Side-chain swaps in a nanobody against an XRE-family regulator

The target is a transcriptional regulator with an XRE-family HTH domain, from Armatimonadia.

Target sequence: MPRGDTRLRTESGQLNQIAERLRARRRVLKLTQEQLCGRLADVTSSRWIAARKEIVHLEAGTRIVSDLELLALAQALDCPPNWLLTGEEATPKTSA

Starting nanobody, numbered sequentially rather than by an antibody scheme: QVQLVETGGGLVQPGGSLRLSCTASGFTFSKYYMRWVRQAPGKGLEWLSGISPRGVITTYADSVKGRFTISRDNAKNTLYLQMNSLQPDDTAVYFCAAVSARGFYPLSSLAGIDYWGQGTQVTVSS

In silico complex, binder last:
């Protein structure tokens, strides 16, 4: 457990801001939390063998997500990492 | 020495089918994300499909979804592309590509490619 509660949190008190979009995307793909764990093992070549409990905590916003974990989740869910972070889809700007 | 060798290209009539193979050597194939990419005459590179290291996740460009199927056989170090309902617009050189094992890249992009094959020609003509 982290020492003390000095961690940066969202205004609603969450330790990550991907929780709702992570759950929503998983459900759009019709994946169980356990099936998402299988995809994470695949995309990380078994460097992250996540327990279903980790997905529960990520989707509840009670677990910090690292940048490596964010990238792996985005890959396993076939979505842009920036969409998980903010809900904003990347749109190329016409350069001037 | 890394090699990716595509085979199975050729001339086919509209509506026909072809199966492309890509045989890999010189690296641990089962740890690599693989992609199919094509280049039509006078055009840029077009990403077509991607597959995760164990094949659990596959992705397709809208232009080929429903007609093309990516698969892999890690025991044979071989990547496949089954192409059905081929049209003249599918005429191109087809490349397999291996995505860097050092990063995490979306399967639906050209980003992160470490190795390219030399390509195989597919021509769809009556």
């Amino acid at each position: 457990m982290p020492r003390g509660d000095t961690r940066l949190r969202t205004e609603s008190g969450q330790l990550n801001q991907i929780a709702e979009r992570l759950r929503a995307r998983r459900r759009v793909l019709k994946l169980t939390q356990e099936q998402l764990c299988g995809r994470l093992a695949d995309v990380t070549s078994s460097r992250w063998i996540a327990a279903r409990k980790e997905i529960v905590h990520l989707e509840a916003g009670t677990r910090i997500v690292s940048d490596l974990e964010l990238l792996a989740l985005a890959q396993a869910l076939d979505c842009p990492p920036n969409w998980l972070l903010t809900g904003e889809e990347a749109t190329p700007k016409t350069s001037a | 020495q890394v090699q990716l060798v595509e085979t199975g290209g050729g001339l086919v009539q509209p509506g026909g089918s072809l199966r492309l193979s890509c045989t890999a050597s010189g690296f641990t194939f089962s740890k690599y994300y693989m992609r199919w990419v094509r280049q039509a005459p006078g055009k840029g590179l077009e990403w077509l499909s991607g597959i995760s290291p164990r094949g659990v996740i596959t992705t397709y460009a809208d232009s080929v979804k429903g007609r093309f199927t990516i698969s892999r056989d890690n025991a044979k170090n071989t990547l496949y592309l089954q192409m059905n309902s081929l049209q003249p617009d599918d005429t191109a050189v087809y490349f397999c590509a291996a995505v860097s094992a050092r990063g995490f890249y979306p399967l639906s992009s050209l980003a992160g490619i470490d190795y390219w094959g030399q390509g195989t020609q597919v021509t769809v003509s009556s």

All structures and binding outcomes here are computed, and none has been tested by experiment.

1. Problem: How does the starting nanobody, the first parent, respond to Tyr33 to Phe in CDR1 with Ser52 to Leu, Arg54 to Gly and Ile57 to Leu in CDR2? Solution: Predicted affinity decreases. In the parent, Ser52 hydrogen-bonds to target Asp42 and Arg54 to target Ser46. Leucine and glycine have no side-chain groups to make these bonds, a plausible cost, although the variant cannot be placed reliably on the target.

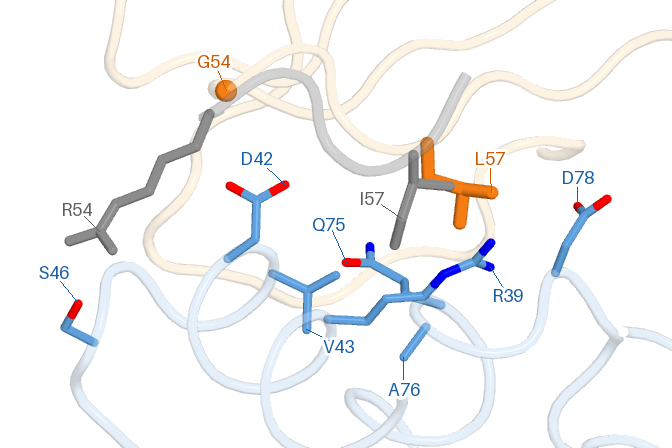
Ile57 to Leu and Arg54 to Gly, with old side chains gray, new ones orange, and target residues including Arg39, Asp42 and Ser46 blue. In every panel, a dashed line is a polar contact in that particular model; the text follows the consensus of the predictions, so the two can differ.

2. Problem: What follows from Val56 to Asp and Ile57 to Met in CDR2, plus Tyr105 to His and Ser108 to Thr in CDR3? Solution: The design scores far below the parent. Binder Val56 rests against target Asp42, so an aspartate here may bring two negative charges together. Ile57, which lies against target Arg39 and Ala76, also becomes more flexible. With no dependable model of the new complex, neither cause is established.

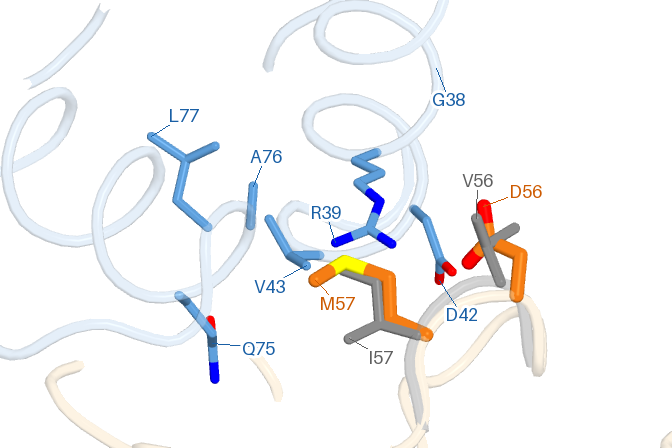
Ile57 to Met and Val56 to Asp, overlaid on the parent's pose near target Arg39, Asp42 and Ala76.

3. Problem: What does Phe104 to Tyr in CDR3 do by itself? Solution: It is predicted to diminish binding sharply. The parent's phenyl ring sits against target Thr44 and Leu71. Tyrosine adds only a hydroxyl, which may lack room or a polar partner in this setting, but its contacts are uncertain.

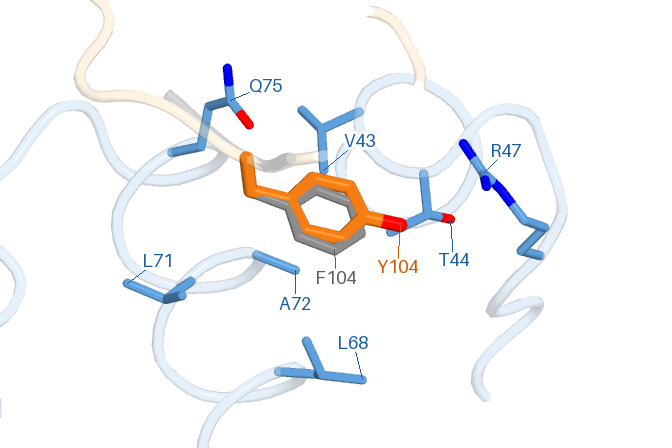
Phe104 to Tyr beside target Thr44, Arg47 and Leu71.

4. Problem: How does Arg54 to Phe fare alongside the CDR3 swaps Ala101 to Ser, Tyr105 to Thr and Ser108 to Asn? Solution: Predicted affinity decreases greatly. Binder Arg54 lies against the acidic target Asp42 and bonds to target Ser46, and phenylalanine offers neither a positive charge nor a side-chain donor. Tyr105 bonds to target Gln75 through its backbone, which threonine could in principle still do. No clear binding position emerges to test either idea.

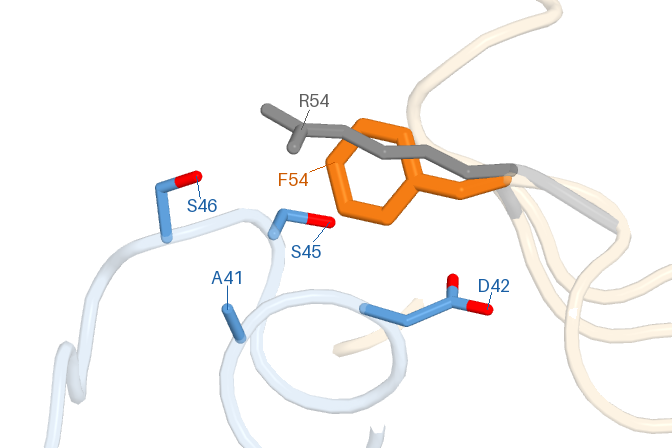
Arg54 to Phe, superimposed on the parent's pose by target Asp42, Ser45 and Ser46.

5. Problem: What happens with Tyr33 to Val, Ser52 to Arg, Gly55 to Tyr and Ile57 to Trp? Solution: This design scores far below the parent. Its placement is unresolved, but valine removes the ring that covers target Val43 and Gln75. The other swaps put three large side chains into CDR2, which may crowd its approach to target Arg39 and Asp42.

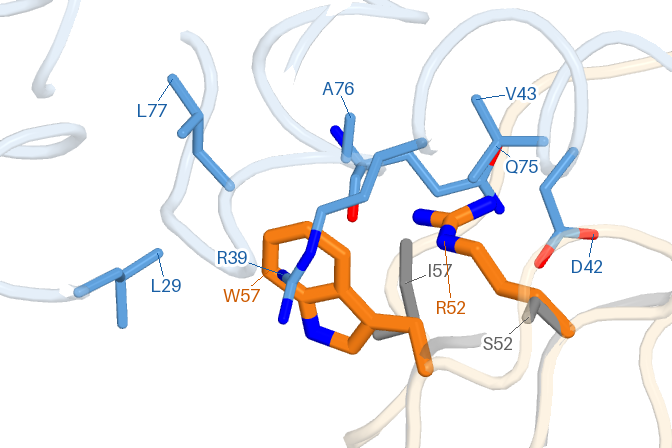
Ile57 to Trp and Ser52 to Arg, laid over the parent's pose near target Arg39, Asp42 and Val43.

6. Problem: What is the effect of Arg54 to His, Gly55 to Asp, Phe104 to Trp and Ser108 to Lys? Solution: Together they are predicted to diminish binding. Binder Gly55 grazes target Asp42, so adding an acid while removing the neighboring arginine may cause repulsion. Tryptophan may also fit poorly where Phe104 meets target Thr44 and Leu71. Both are inferences from the parent, since the new interface is poorly defined.

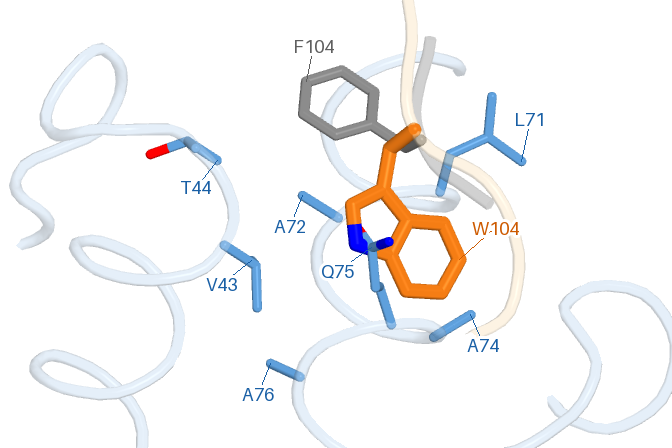
Phe104 to Trp, overlaid on the parent's pose beside target Thr44, Leu71 and Gln75.

7. Problem: Where do Pro53 to Asn, Tyr105 to Glu, Pro106 to Leu and Ser108 to Asn leave the design? Solution: It scores far below the parent. Binder Pro53 leans on target Asp42, whereas Pro106 and Ser108 have no lasting contact. Proline restricts the backbone, so losing one each from CDR2 and CDR3 could loosen both loops, though there is no trustworthy structure to show it.

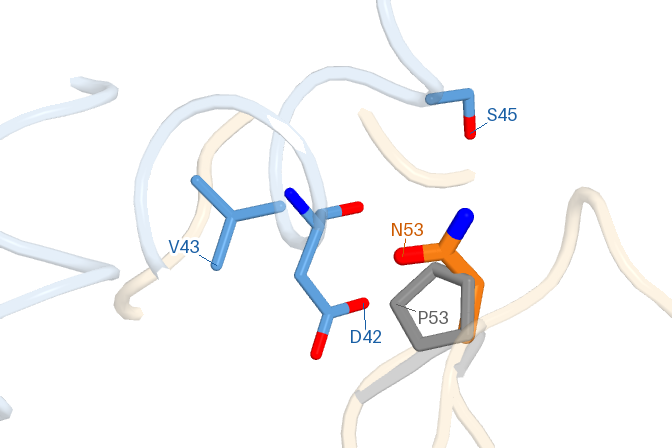
Pro53 to Asn, placed on the parent's pose near target Asp42, Val43 and Ser45.

8. Problem: What does the single CDR2 swap Ser52 to Phe do? Solution: Predicted affinity decreases steeply. The small serine hydrogen-bonds to target Asp42. A phenyl ring cannot replace that bond and probably needs more space than the site allows, consistent with the variant finding no settled position.

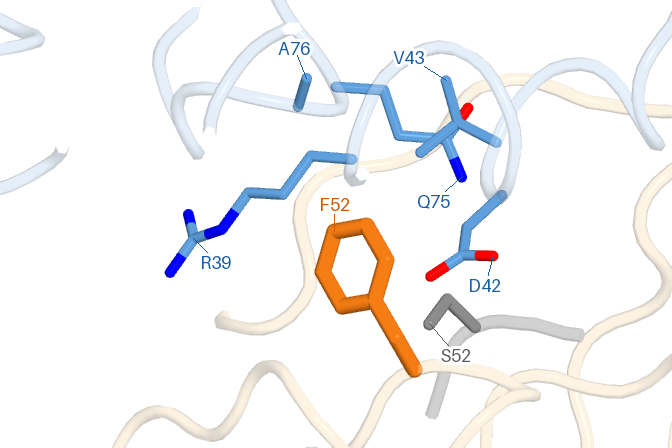
Ser52 to Phe near target Arg39, Asp42 and Val43.

9. Problem: How do Tyr33 to Phe, Ile57 to Val, Arg102 to Ser and Phe104 to Tyr act together? Solution: They are predicted to boost binding greatly, and this design becomes the parent. Phe33 keeps the packing on target Val43 and Gln75, while the shorter Val57 retains target Arg39 but loses Ala76. Binder position 102 has no persistent contact before or after. Tyr104 stays on target Leu71, trades Thr44 for Gln75 and hydrogen-bonds to target Arg47. Because the same tyrosine swap fares badly alone in design 3, its effect appears to depend on the accompanying swaps, and none can take sole credit.

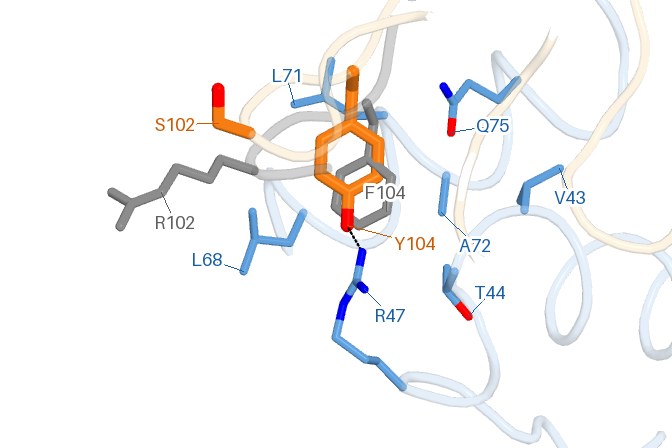
Phe104 to Tyr and Arg102 to Ser, with target Arg47, Leu71 and Gln75.

10. Problem: How does the new parent respond to Ser52 to Asn, Pro53 to Asn, Val56 to Ala and Tyr105 to Trp? Solution: Predicted affinity decreases by a wide margin. All three replaced CDR2 residues touch target Asp42, Ser52 through a hydrogen bond. Changing them together may distort the loop around that acid, but the variant's contacts are too uncertain to assign blame.

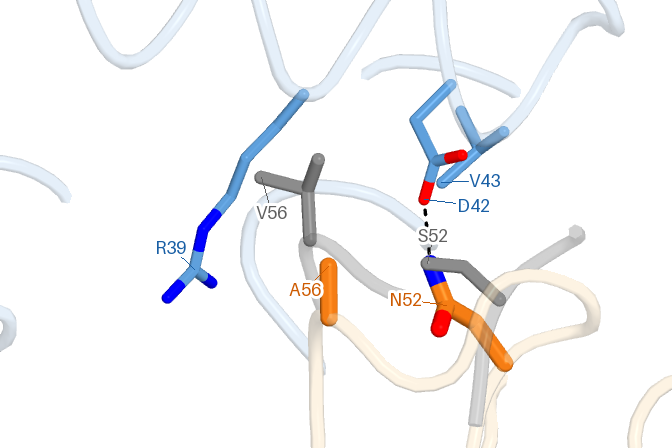
Ser52 to Asn and Val56 to Ala by target Arg39, Asp42 and Val43.

11. Problem: What about Val56 to Ala alone? Solution: The design scores above the parent and replaces it. Like valine, alanine touches target Arg39 and Asp42 and bonds to Asp42 through its backbone. Elsewhere, binder Val57 reaches target Ala76, and Tyr104 gains target Pro81 while losing its bond to Arg47. The smaller side chain may let the nanobody settle more snugly, and the Arg47 bond appears dispensable.

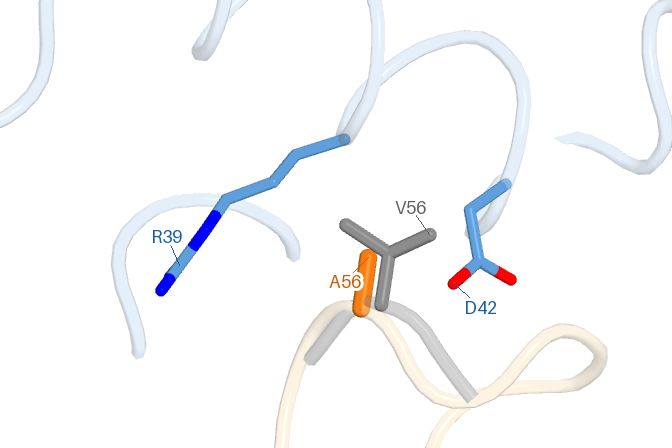
Val56 to Ala next to target Arg39 and Asp42.

12. Problem: With Ala56 in place, what does Ser52 to Pro do? Solution: It is predicted to diminish binding severely. Proline lies against target Asp42 and Val43 but loses serine's hydrogen bond to Asp42. Binder Pro53 also leaves target Asp42, and Tyr104 leaves target Gln75. New bonds from Arg54 to target Ala41 and from Ala101 to target Arg47 do not compensate. As in design 8, the site seems to need a small hydrogen-bond donor.

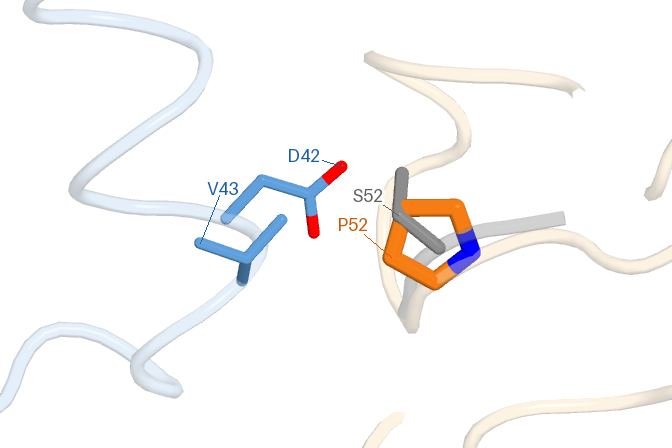
Ser52 to Pro beside target Asp42 and Val43.

13. Problem: How does Pro53 to Trp, one position along CDR2, fare? Solution: It scores far below the parent. The compact proline ring rests on target Asp42. Tryptophan is much larger and frees the backbone, so crowding or a changed turn could be responsible. The modeled placement is too doubtful to distinguish them.

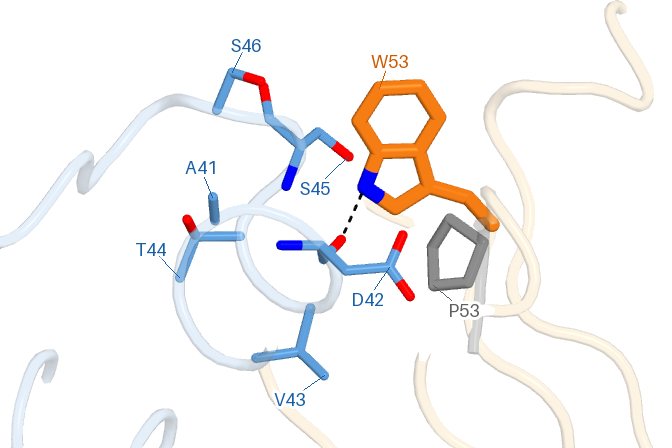
Pro53 to Trp near target Asp42, Val43 and Ser45.

14. Problem: What results from Phe33 to Ser in CDR1? Solution: Predicted affinity decreases. Phenylalanine covers target Val43 and Gln75, while serine holds no stable contact. Binder Ala56 also loses its packing on target Arg39, and Tyr104 exchanges target Gln75 and Pro81 for Thr44. Backbone bonds appear from Lys31 to target Ser45 and from Ala101 to target Arg47, but the ring's nonpolar surface seems to be worth more.

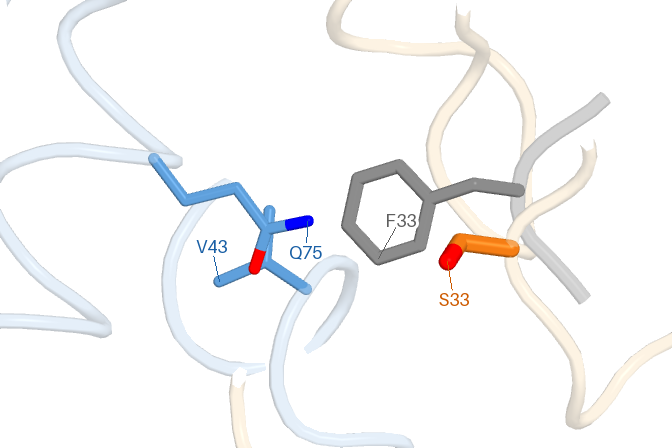
Phe33 to Ser with target Val43 and Gln75.

15. Problem: What comes of Phe33 to Tyr, Arg54 to Gly, Tyr104 to Leu and Ile113 to Met? Solution: The design scores far below the parent. The nanobody shifts, with Tyr33 hydrogen-bonding to target Val43 and Gln75, and Leu104 meeting target Leu68, Leu71 and Ala72 but not Gln75 or Pro81. Gly54 keeps the backbone bond to target Asp42 but loses arginine's packing and its bond to target Ser46. Binder Thr59 loses its bond to target Asp78, and position 113 in CDR3 still has no steady partner. The losses plausibly outweigh the new bonds, though no swap is isolated.

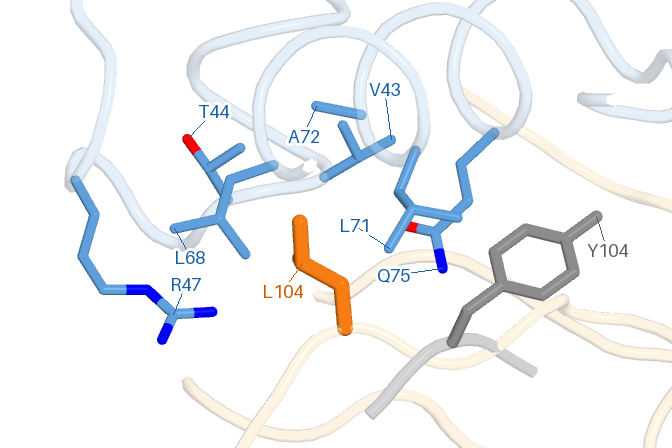
Tyr104 to Leu among target Leu68, Leu71, Ala72 and Gln75.

16. Problem: How do Phe33 to Leu, Val57 to Tyr, Tyr104 to Leu and Tyr105 to His compare with the parent? Solution: Predicted affinity decreases sharply. The rings at binder positions 33 and 104 both lie against target Gln75, and leucines may not reproduce their broad faces. Tyrosine could also be too large where Val57 meets target Arg39 and Ala76. The new contacts cannot be read with confidence.

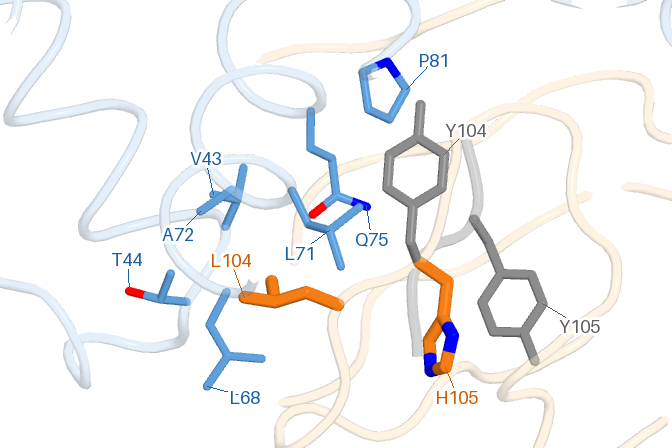
Tyr104 to Leu and Tyr105 to His near target Leu71, Gln75 and Pro81.

17. Problem: What do Phe33 to Leu, Pro53 to Arg, Tyr104 to Asn and Tyr105 to Gln produce? Solution: They are predicted to diminish binding greatly, so the parent stays. Asparagine offers little surface to replace Tyr104 against target Leu71, Gln75 and Pro81, and the binder also gives up the Phe33 ring and the proline beside target Asp42. Tyr105 only brushes target Gln75. Without a reliable complex, these effects cannot be separated.

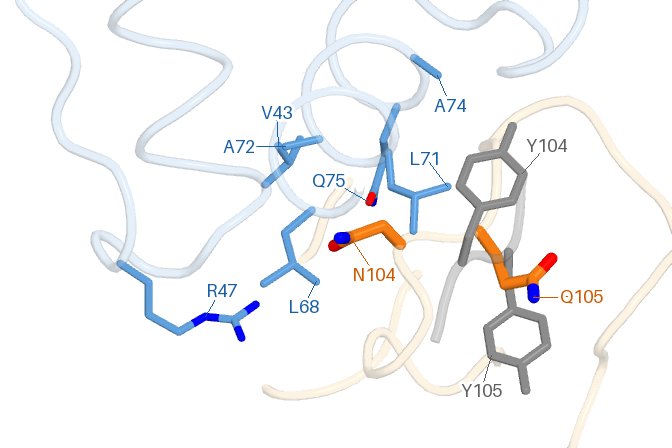
Tyr104 to Asn and Tyr105 to Gln by target Leu71, Ala74 and Gln75.

The best overall is design 11, which carries Tyr33 to Phe, Val56 to Ala, Ile57 to Val, Arg102 to Ser and Phe104 to Tyr. It scores far above the start, and its interface is predicted with moderate confidence.

Final sequence: QVQLVETGGGLVQPGGSLRLSCTASGFTFSKYFMRWVRQAPGKGLEWLSGISPRGAVTTYADSVKGRFTISRDNAKNTLYLQMNSLQPDDTAVYFCAAVSASGYYPLSSLAGIDYWGQGTQVTVSS

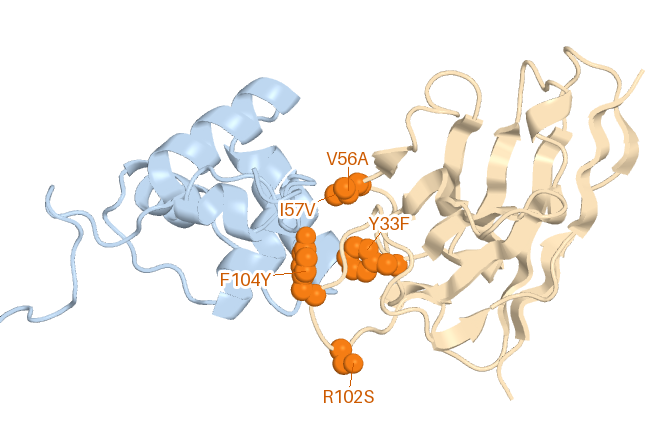
The final complex, with the target pale blue, the binder pale orange and side chains that differ from the start as orange spheres.

The predictions favor a compact CDR2 fitted around target Asp42. Binder Ser52 supplies a small hydrogen-bond donor, Pro53 a rigid packing surface, and positions 54 to 56 backbone bonds, while the long, polar Arg54 reaches target Ser45 and Ser46. Alanine is preferred to valine at binder position 56, beside a modest nonpolar residue at 57 for target Arg39 and Ala76. Binder Thr59 bonds to target Asp78, though alternatives there are untested.

They also favor aromatic rings at binder positions 33 and 104: phenylalanine against target Val43 and Gln75, and tyrosine against target Leu71, Gln75 and Pro81. That tyrosine is favored only in the company of Phe33, Val57 and Ser102, so the four are best kept together.

The clearest things to avoid in the binder are a nonpolar replacement for Ser52, a bulky one for Pro53 and loss of the ring at 33. Combined swaps also argue, less directly, against removing Arg54 or placing acids near target Asp42. Extra hydrogen bonds elsewhere do not rescue predicted affinity in the designs that lose these central contacts.